Substitutions in an antibody Fv designed against a P-II protein

The target was the nitrogen regulatory protein P-II from Novosphingobium, possibly a single domain of it. The site centred on a helical surface bearing acidic and nonpolar side chains, together with a neighbouring loop. All structures and binding outcomes described here were predicted by computer, not measured.

Target sequence: MGEGMTTTDAMIEIRAVIRPARLDPLRAALRQIPEFPGMSVIKIDGCSALWVEQSEPGGIKRDLLDYTPKAMVTIVAPESAVEVLIATIHRIAHTGRMGDGLIWTCRVENFIRITTPA

Starting Fv: VH: EVQLLESGGGLVQPGGSLRLSCAASGFDFSTAEMNWVRQAPGKGLEWVSSIGGLLGRIYYADSLKGRFTISRDNSKNTLYLQMNSLRAEDTAVYYCARGPYRDDGIWGQGTLVTVSS VL: QSVLTQPPSASGTPGQRVTISCTGTSSNNINIDLVSWYQQLPGTAPKLLIYGASRRPSGVPNRFSGSKSGTSASLAISGLRSEDFADYYCGTWDSSRKEYVFGGGTRLEIK

Predicted starting complex, target first:
């Protein structure tokens, strides 16, 4: 084995649900981070627990189902980059009000970059 | 203005212990990745340890594992390095630094630790 | 021992261009794309010059530039000035050791 000291850095999937209006500021901030490997965005509808508590039985003033547009951001990055990326998402998505979103991470079992054969 | 100020250095005998502090101001300390880096007299830079802000992930240089403990107190905006079982080769200036690859790269002025009999 | 190899010294004349190399090995899990460069003037703390191999922080003159090729990164200083006399270090994360590593440093002399 000619590469006896080589190990693969652990890869982490970062997911965040944020307000759609925060996507452009987030992309701008992430471009400043050399470790940022890119991100994927999925448009979703979200229903927060706070909204559910406001929907009372027989609620004359409320719709039965209130979904709001949200953005799900996914970043797959080396473990060493996770702290700076999460801190950036937290800073940009934060407004201080309920519904700013949430961030979670998952360990990536296998990671393969799709590349052009040499 | 972003500032980092180290303290707690001094003269200590081999086998002794010392705790360094780094007071931070001018930025959101609680989300920042913080580092200790040392430099022995006349020598190069040697990374010691880091601690993340939100996840609090901790890493150590392998040669120092088990002897040094990094910690932070976000309510006091302070980073710490507890150094135990000190040896002569631990003699160095110890720098506190916010994430060495951030675009504003902030280092403190350092605090000298001397380990000698 | 050193995962990142730098020449111990370099020299140049005022107004000229000098480059300082920082070489990793393919057998280490270092990311040369994330190399940072640090300047340490005599008696002072290090300062960040370059991050992400080629990006300059605010306040760093554009006569400092970084580049990379293969397993090597380079710091180039054009328009050399007497105040560029300093030690220069490269650094990056080593994922195989889970630690940050610095090169041994390069002392730049201005002739």
């Amino acid at each position: 084995m000619g590469e006896g000291m080589t190990t693969t850095d652990a890869m982490i999937e970062i997911r965040a649900v944020i307000r759609p209006a925060r996507l452009d500021p987030l992309r701008a901030a992430l471009r400043q981070i050399p470790e940022f490997p890119g991100m994927s965005v999925i448009k979703i509808d979200g229903c927060s627990a706070l909204w559910v508590e406001q929907s009372e039985p027989g609620g004359i003033k409320r719709d039965l189902l209130d979904y709001t547009p949200k953005a799900m951001v996914t970043i797959v990055a080396p473990e060493s980059a996770v702290e700076v990326l999460i801190a950036t998402i937290h800073r940009i998505a934060h407004t201080g009000r309920m519904g700013d979103g949430l961030i979670w991470t998952c360990r990536v079992e296998n990671f393969i970059r799709i590349t052009t054969p040499a | 203005e972003v500032q980092l100020l180290e303290s707690g250095g001094g003269l200590v005998q081999p086998g002794g212990s010392l705790r360094l502090s780094c007071a931070a101001s001018g930025f959101d300390f609680s989300t920042a990745e913080m580092n200790w880096v040392r430099q022995a007299p006349g020598k190069g830079l040697e990374w010691v340890s880091s601690i993340g802000g939100l996840l609090g992930r901790i890493y150590y240089a392998d040669s120092l594992k088990g002897r040094f403990t990094i910690s932070r107190d976000n309510s006091k905006n302070t980073l710490y390095l507890q150094m135990n079982s000190l040896r002569a080769e631990d003699t160095a200036v110890y720098y506190c630094a916010r994430g060495p690859y951030r675009d504003d790269g902030i280092w403190g002025q350092g605090t000298l630790v001397t380990v000698s009999s | 021992q050193s995962v990142l190899t730098q020449p111990p010294s370099a020299s140049g004349t005022p107004g000229q261009r000098v480059t300082i190399s920082c070489t990793g090995t393919s057998s280490n899990n270092i990311n040369i794309d994330l190399v940072s460069w640090y300047q340490q003037l005599p008696g002072t703390a290090p300062k960040l010059l370059i991050y992400g191999a080629s990006r300059r922080p605010s306040g760093v003159p554009n006569r400092f530039s970084g580049s990379k090729s293969g397993t090597s990164a380079s710091l180039a200083i054009s328009g050399l000035r007497s105040e560029d006399f300093a030690d220069y270090y490269c650094g990056t994360w080593d994922s195989s050791r889970k630690e940050y590593v610095f090169g041994g440093g390069t002392r730049l002399e201005i002739k």

Binder residues are marked HC (heavy chain) or LC (light chain), and numbering is sequential along each chain. Initially, the backbone of HC residues 53 to 57 hydrogen-bonded to target E83, while the LC lay against target P34, E35 and S80.

1. The first trial changed G to T at position 52 and L to S at position 54, both in HC CDR-H2. The glycine had grazed target E83; the leucine had bonded to it through its backbone and packed against target I86, A87 and H90. Predicted binding was weaker, and no reliable pose emerged. Serine may have left that patch uncovered, or threonine may have crowded the loop.

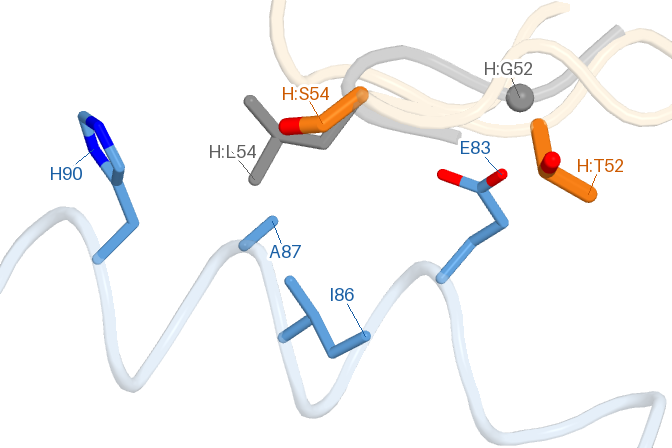
HC L54S and G52T laid onto the earlier pose near target E83, I86, A87 and H90, with old side chains gray, new ones orange and target residues blue. Throughout, dashed lines are the polar contacts of just the one model drawn; the discussion ignores those that don't recur across predictions.

2. In LC CDR-L1, N became S at position 29 and I became D at position 32. Neither original residue had touched the target consistently. Predicted affinity decreased, and the complex could not be placed with confidence. The contacts offered no explanation, although added negative charge might suit this acidic site poorly.

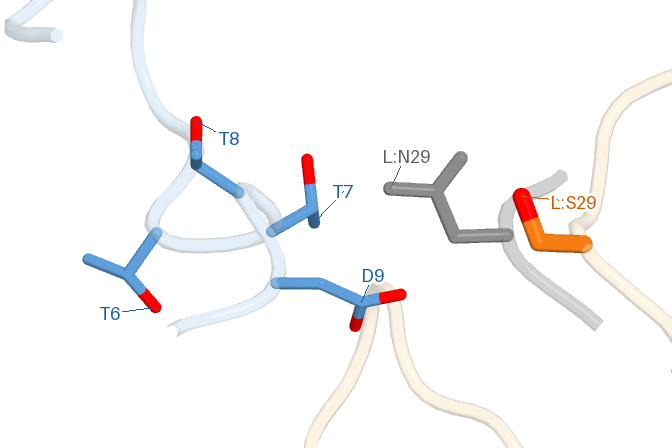
LC N29S near target T6, T7, T8 and D9.

3. The LC received Y to R at position 51, a framework site that had packed on target P34, and G to L at position 52, which had only brushed that proline. The variant was a poorer predicted binder, with an uncertain pose. Aromatic rings stack well on proline, so losing the tyrosine was a plausible cause, as was the leucine's bulk.

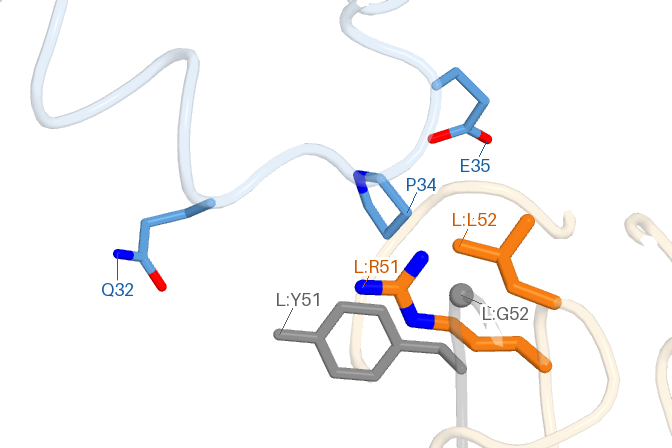
LC Y51R and G52L near target Q32, P34 and E35.

4. Next came L to D at position 34 and Y to S at position 51 of the LC. Both old residues had rested on target P34, the leucine also on E35. The pair was predicted to weaken binding and gave no dependable pose. Small polar groups probably covered the proline poorly, and the aspartate may have repelled target E35.

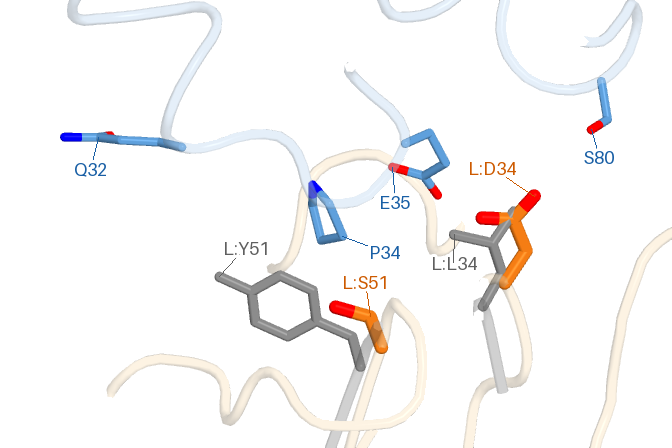
LC L34D and Y51S near target Q32, P34, E35 and S80.

5. In the HC, G was changed to K at position 52, beside target E83, and L to R at position 55, which had packed on target E83 and I86 and made a backbone hydrogen bond to E83. By the model, this variant was less likely to bind, and its placement was unresolved. Despite their complementary charge, the long side chains may have disturbed the loop's fit around the glutamate.

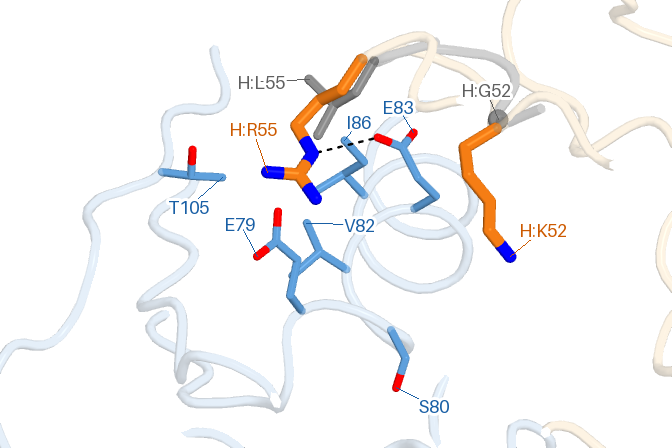
HC L55R and G52K near target E79, E83 and I86.

6. A single substitution, D to R at position 103 in HC CDR-H3, replaced a residue with no stable target contact. Predicted affinity increased, and this became the best design so far. The arginine made only glancing contact with target Q32, so the gain may have come from reversing a charge near an acidic surface.

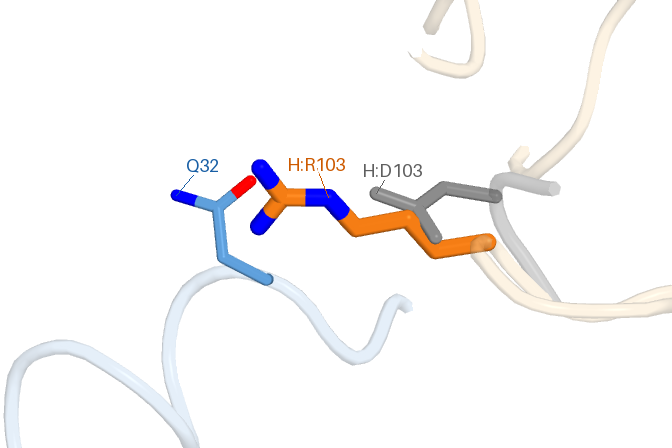
HC D103R beside target Q32.

7. The LC was given L to W at position 34, which had lain against target P34 and E35, and S to N at position 96, which had lacked a consistent partner. Predicted binding was much weaker, with no trustworthy pose. Tryptophan may have been too large for the space, though an effect of the asparagine could not be excluded.

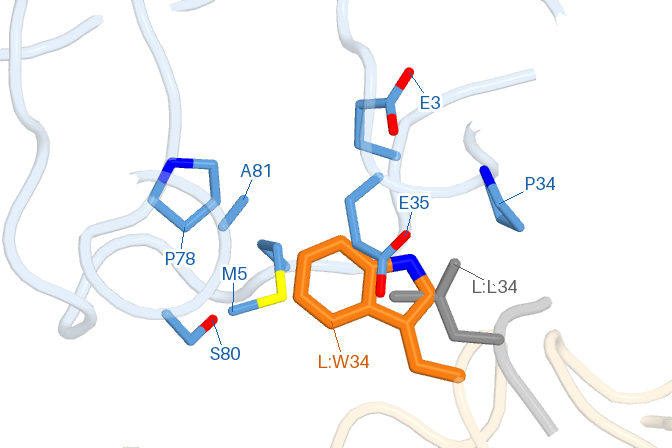
LC L34W near target P34, E35 and S80.

8. This trial combined T to Y at position 31 in HC CDR-H1 with N to G at position 28 of the LC. The threonine had just reached target A87 and H90; the asparagine had made no lasting contact. The result was a better predicted binder, and both substitutions were carried forward. The tyrosine packed on target A87, H90 and R91 and hydrogen-bonded to H90, while the glycine remained uninvolved. Fuller coverage of the helix was the likelier cause, although neither change was tested alone.

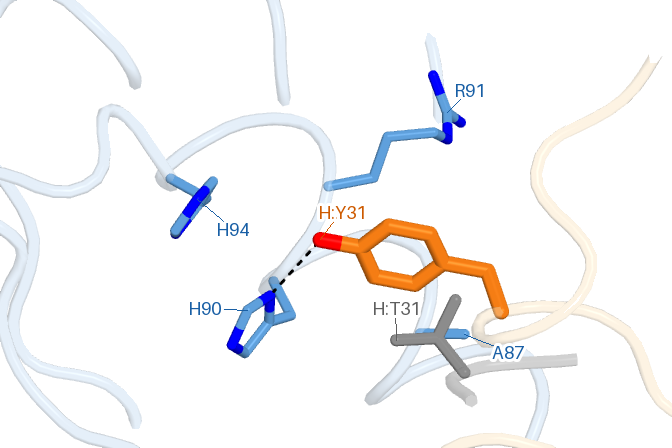
HC T31Y near target A87, H90, R91 and H94.

9. Three substitutions were made together: G to A at position 53 and R to N at position 102 of the HC, and L to F at position 34 of the LC. The glycine's backbone had bonded to target E83, the arginine had no regular partner, and the leucine had packed on target P34 and E35. Predicted binding was stronger, and all three were kept. Each position retained its contact pattern, leaving the gain unexplained. Phenylalanine may have filled the space better than leucine without tryptophan's bulk.

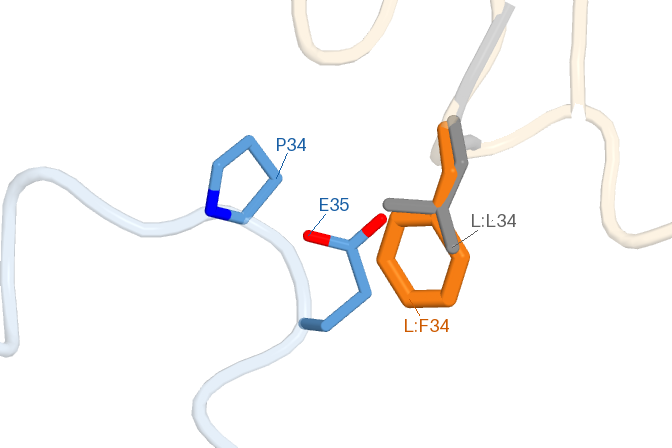
LC L34F beside target P34 and E35.

10. D was changed to M at position 104 of the HC, and I to M at position 32 of the LC, neither previously in steady contact. Predicted affinity was essentially unchanged, so the best design so far stood. Neither methionine engaged the target. HC E33 gained packing and a hydrogen bond at target V84 but approached the like-charged E83, and HC Y101 lost its packing on target E35; these shifts may have cancelled.

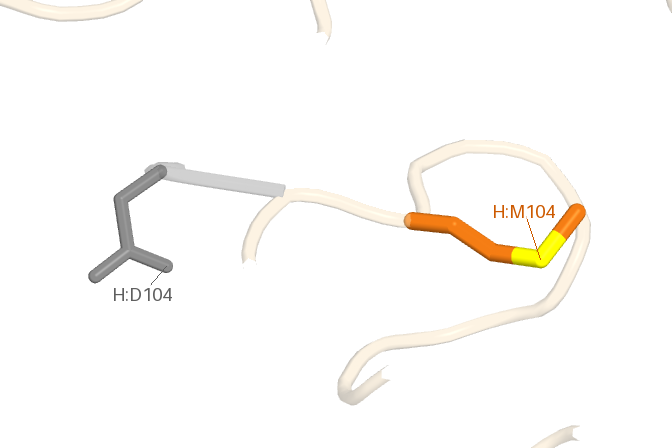
HC D104M, with the old binder laid onto the new pose and no target residue close enough to draw.

11. In LC CDR-L2, S became T at position 54, which had not engaged the target. Predicted binding stayed about the same, and the substitution was not kept. The threonine likewise found no partner, and a new hydrogen bond from HC Y101 to the backbone of target S80 brought no evident benefit.

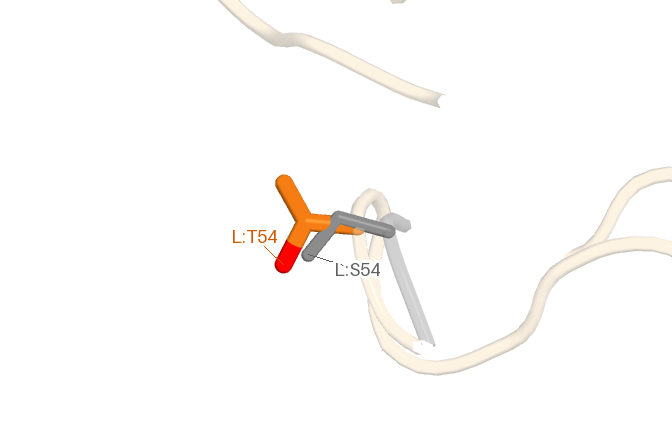
LC S54T, with no target residue close enough to draw.

12. The HC received Y to S at position 31 and R to K at position 57. The tyrosine had covered target A87, H90 and R91; the arginine had formed a salt bridge with target E79, besides packing on and bonding to E83. Predicted affinity decreased sharply, and no confident placement was found. Serine could hardly cover the same surface, and lysine, though still positive, may not have reproduced the reach and geometry of arginine.

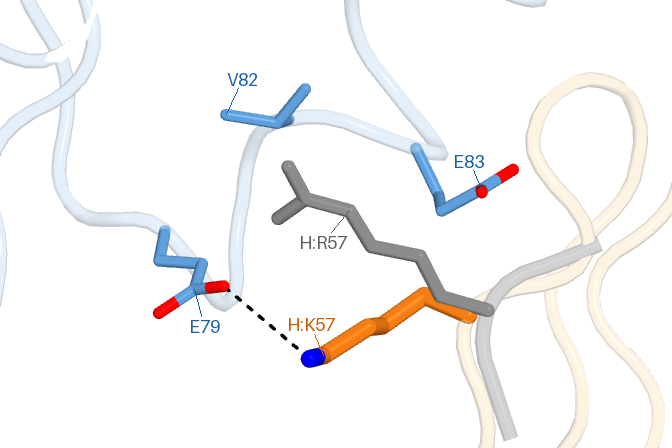
HC R57K near target E79, V82 and E83.

13. D to M at position 104 of the HC, still without a partner, was paired with N to S at position 29 of the LC, which by now hydrogen-bonded to target D9. Predicted binding was little changed, and neither was adopted. The D9 bond disappeared, HC P100 gained packing on target V84, and HC Y101 moved from target E35 to S80. Tolerance of the serine here suggested that LC D32 had been the liability in trial 2, though the backgrounds differed.

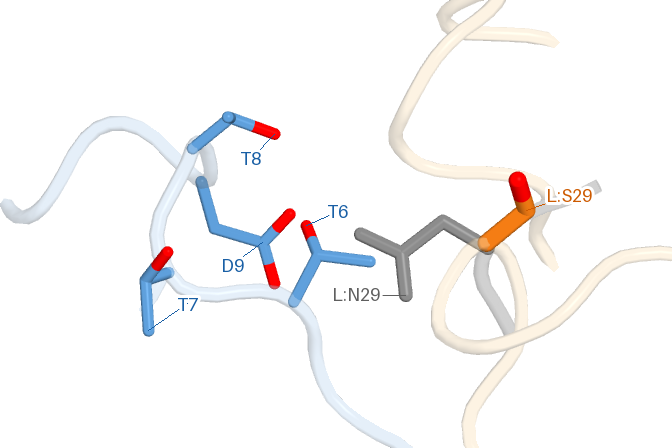
LC N29S near target T6, T7, T8 and D9.

14. In HC CDR-H3, Y was changed to P at position 101 and D to M at position 104. The tyrosine had packed on target P34, E35 and V84 and hydrogen-bonded to E35; the aspartate had no steady contact. The pair was predicted to strengthen binding and was retained. Neither new residue held a target contact, but HC P100 now packed on target V84 and HC N102 hydrogen-bonded to target E35. Since the methionine had accompanied no gain in two earlier pairings, the proline may have reshaped the loop, though it was never tested alone.

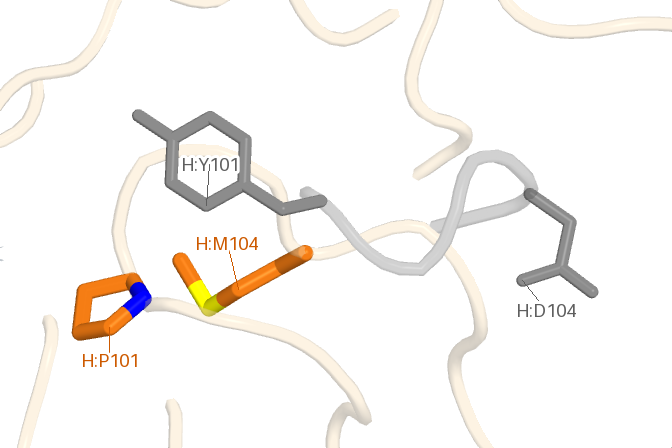
HC Y101P and D104M, with the old binder laid onto the new pose and no target residue close enough to draw.

The design from trial 14, which accumulated the substitutions of trials 6, 8, 9 and 14, was the best overall. It had a confidently modelled interface and was a far better predicted binder than the start.

Final Fv: VH: EVQLLESGGGLVQPGGSLRLSCAASGFDFSYAEMNWVRQAPGKGLEWVSSIGALLGRIYYADSLKGRFTISRDNSKNTLYLQMNSLRAEDTAVYYCARGPPNRMGIWGQGTLVTVSS VL: QSVLTQPPSASGTPGQRVTISCTGTSSGNINIDFVSWYQQLPGTAPKLLIYGASRRPSGVPNRFSGSKSGTSASLAISGLRSEDFADYYCGTWDSSRKEYVFGGGTRLEIK

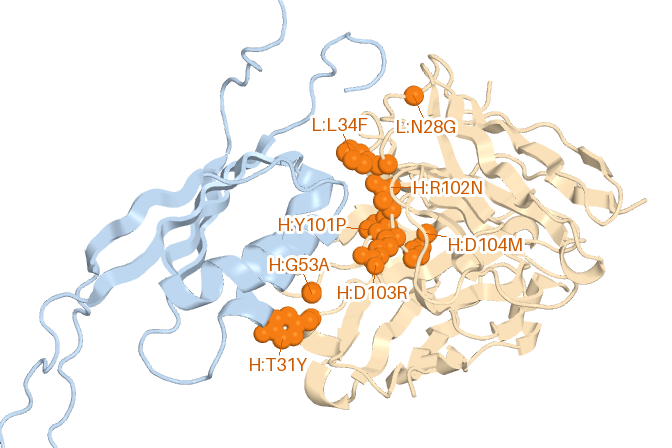
The final complex, with the target pale blue, the binder pale orange and side chains that differ from the start as orange spheres.

The predictions favored a CDR-H2 backbone wrapped around target E83, with leucines at HC 54 and 55 against the helix and arginine at HC 57 paired with target E79. They also favored tyrosine at HC 31 over target A87, H90 and R91, aromatic rings at LC 34 and 51 on target P34, and a less acidic CDR-H3 with arginine at HC 103, which finally bonded to the backbone of target Q32. Changes to avoid, all judged from combined substitutions, were larger residues at HC 52, small polar or charged replacements for the packing residues, lysine at HC 57, tryptophan at LC 34 and added negative charge in CDR-L1.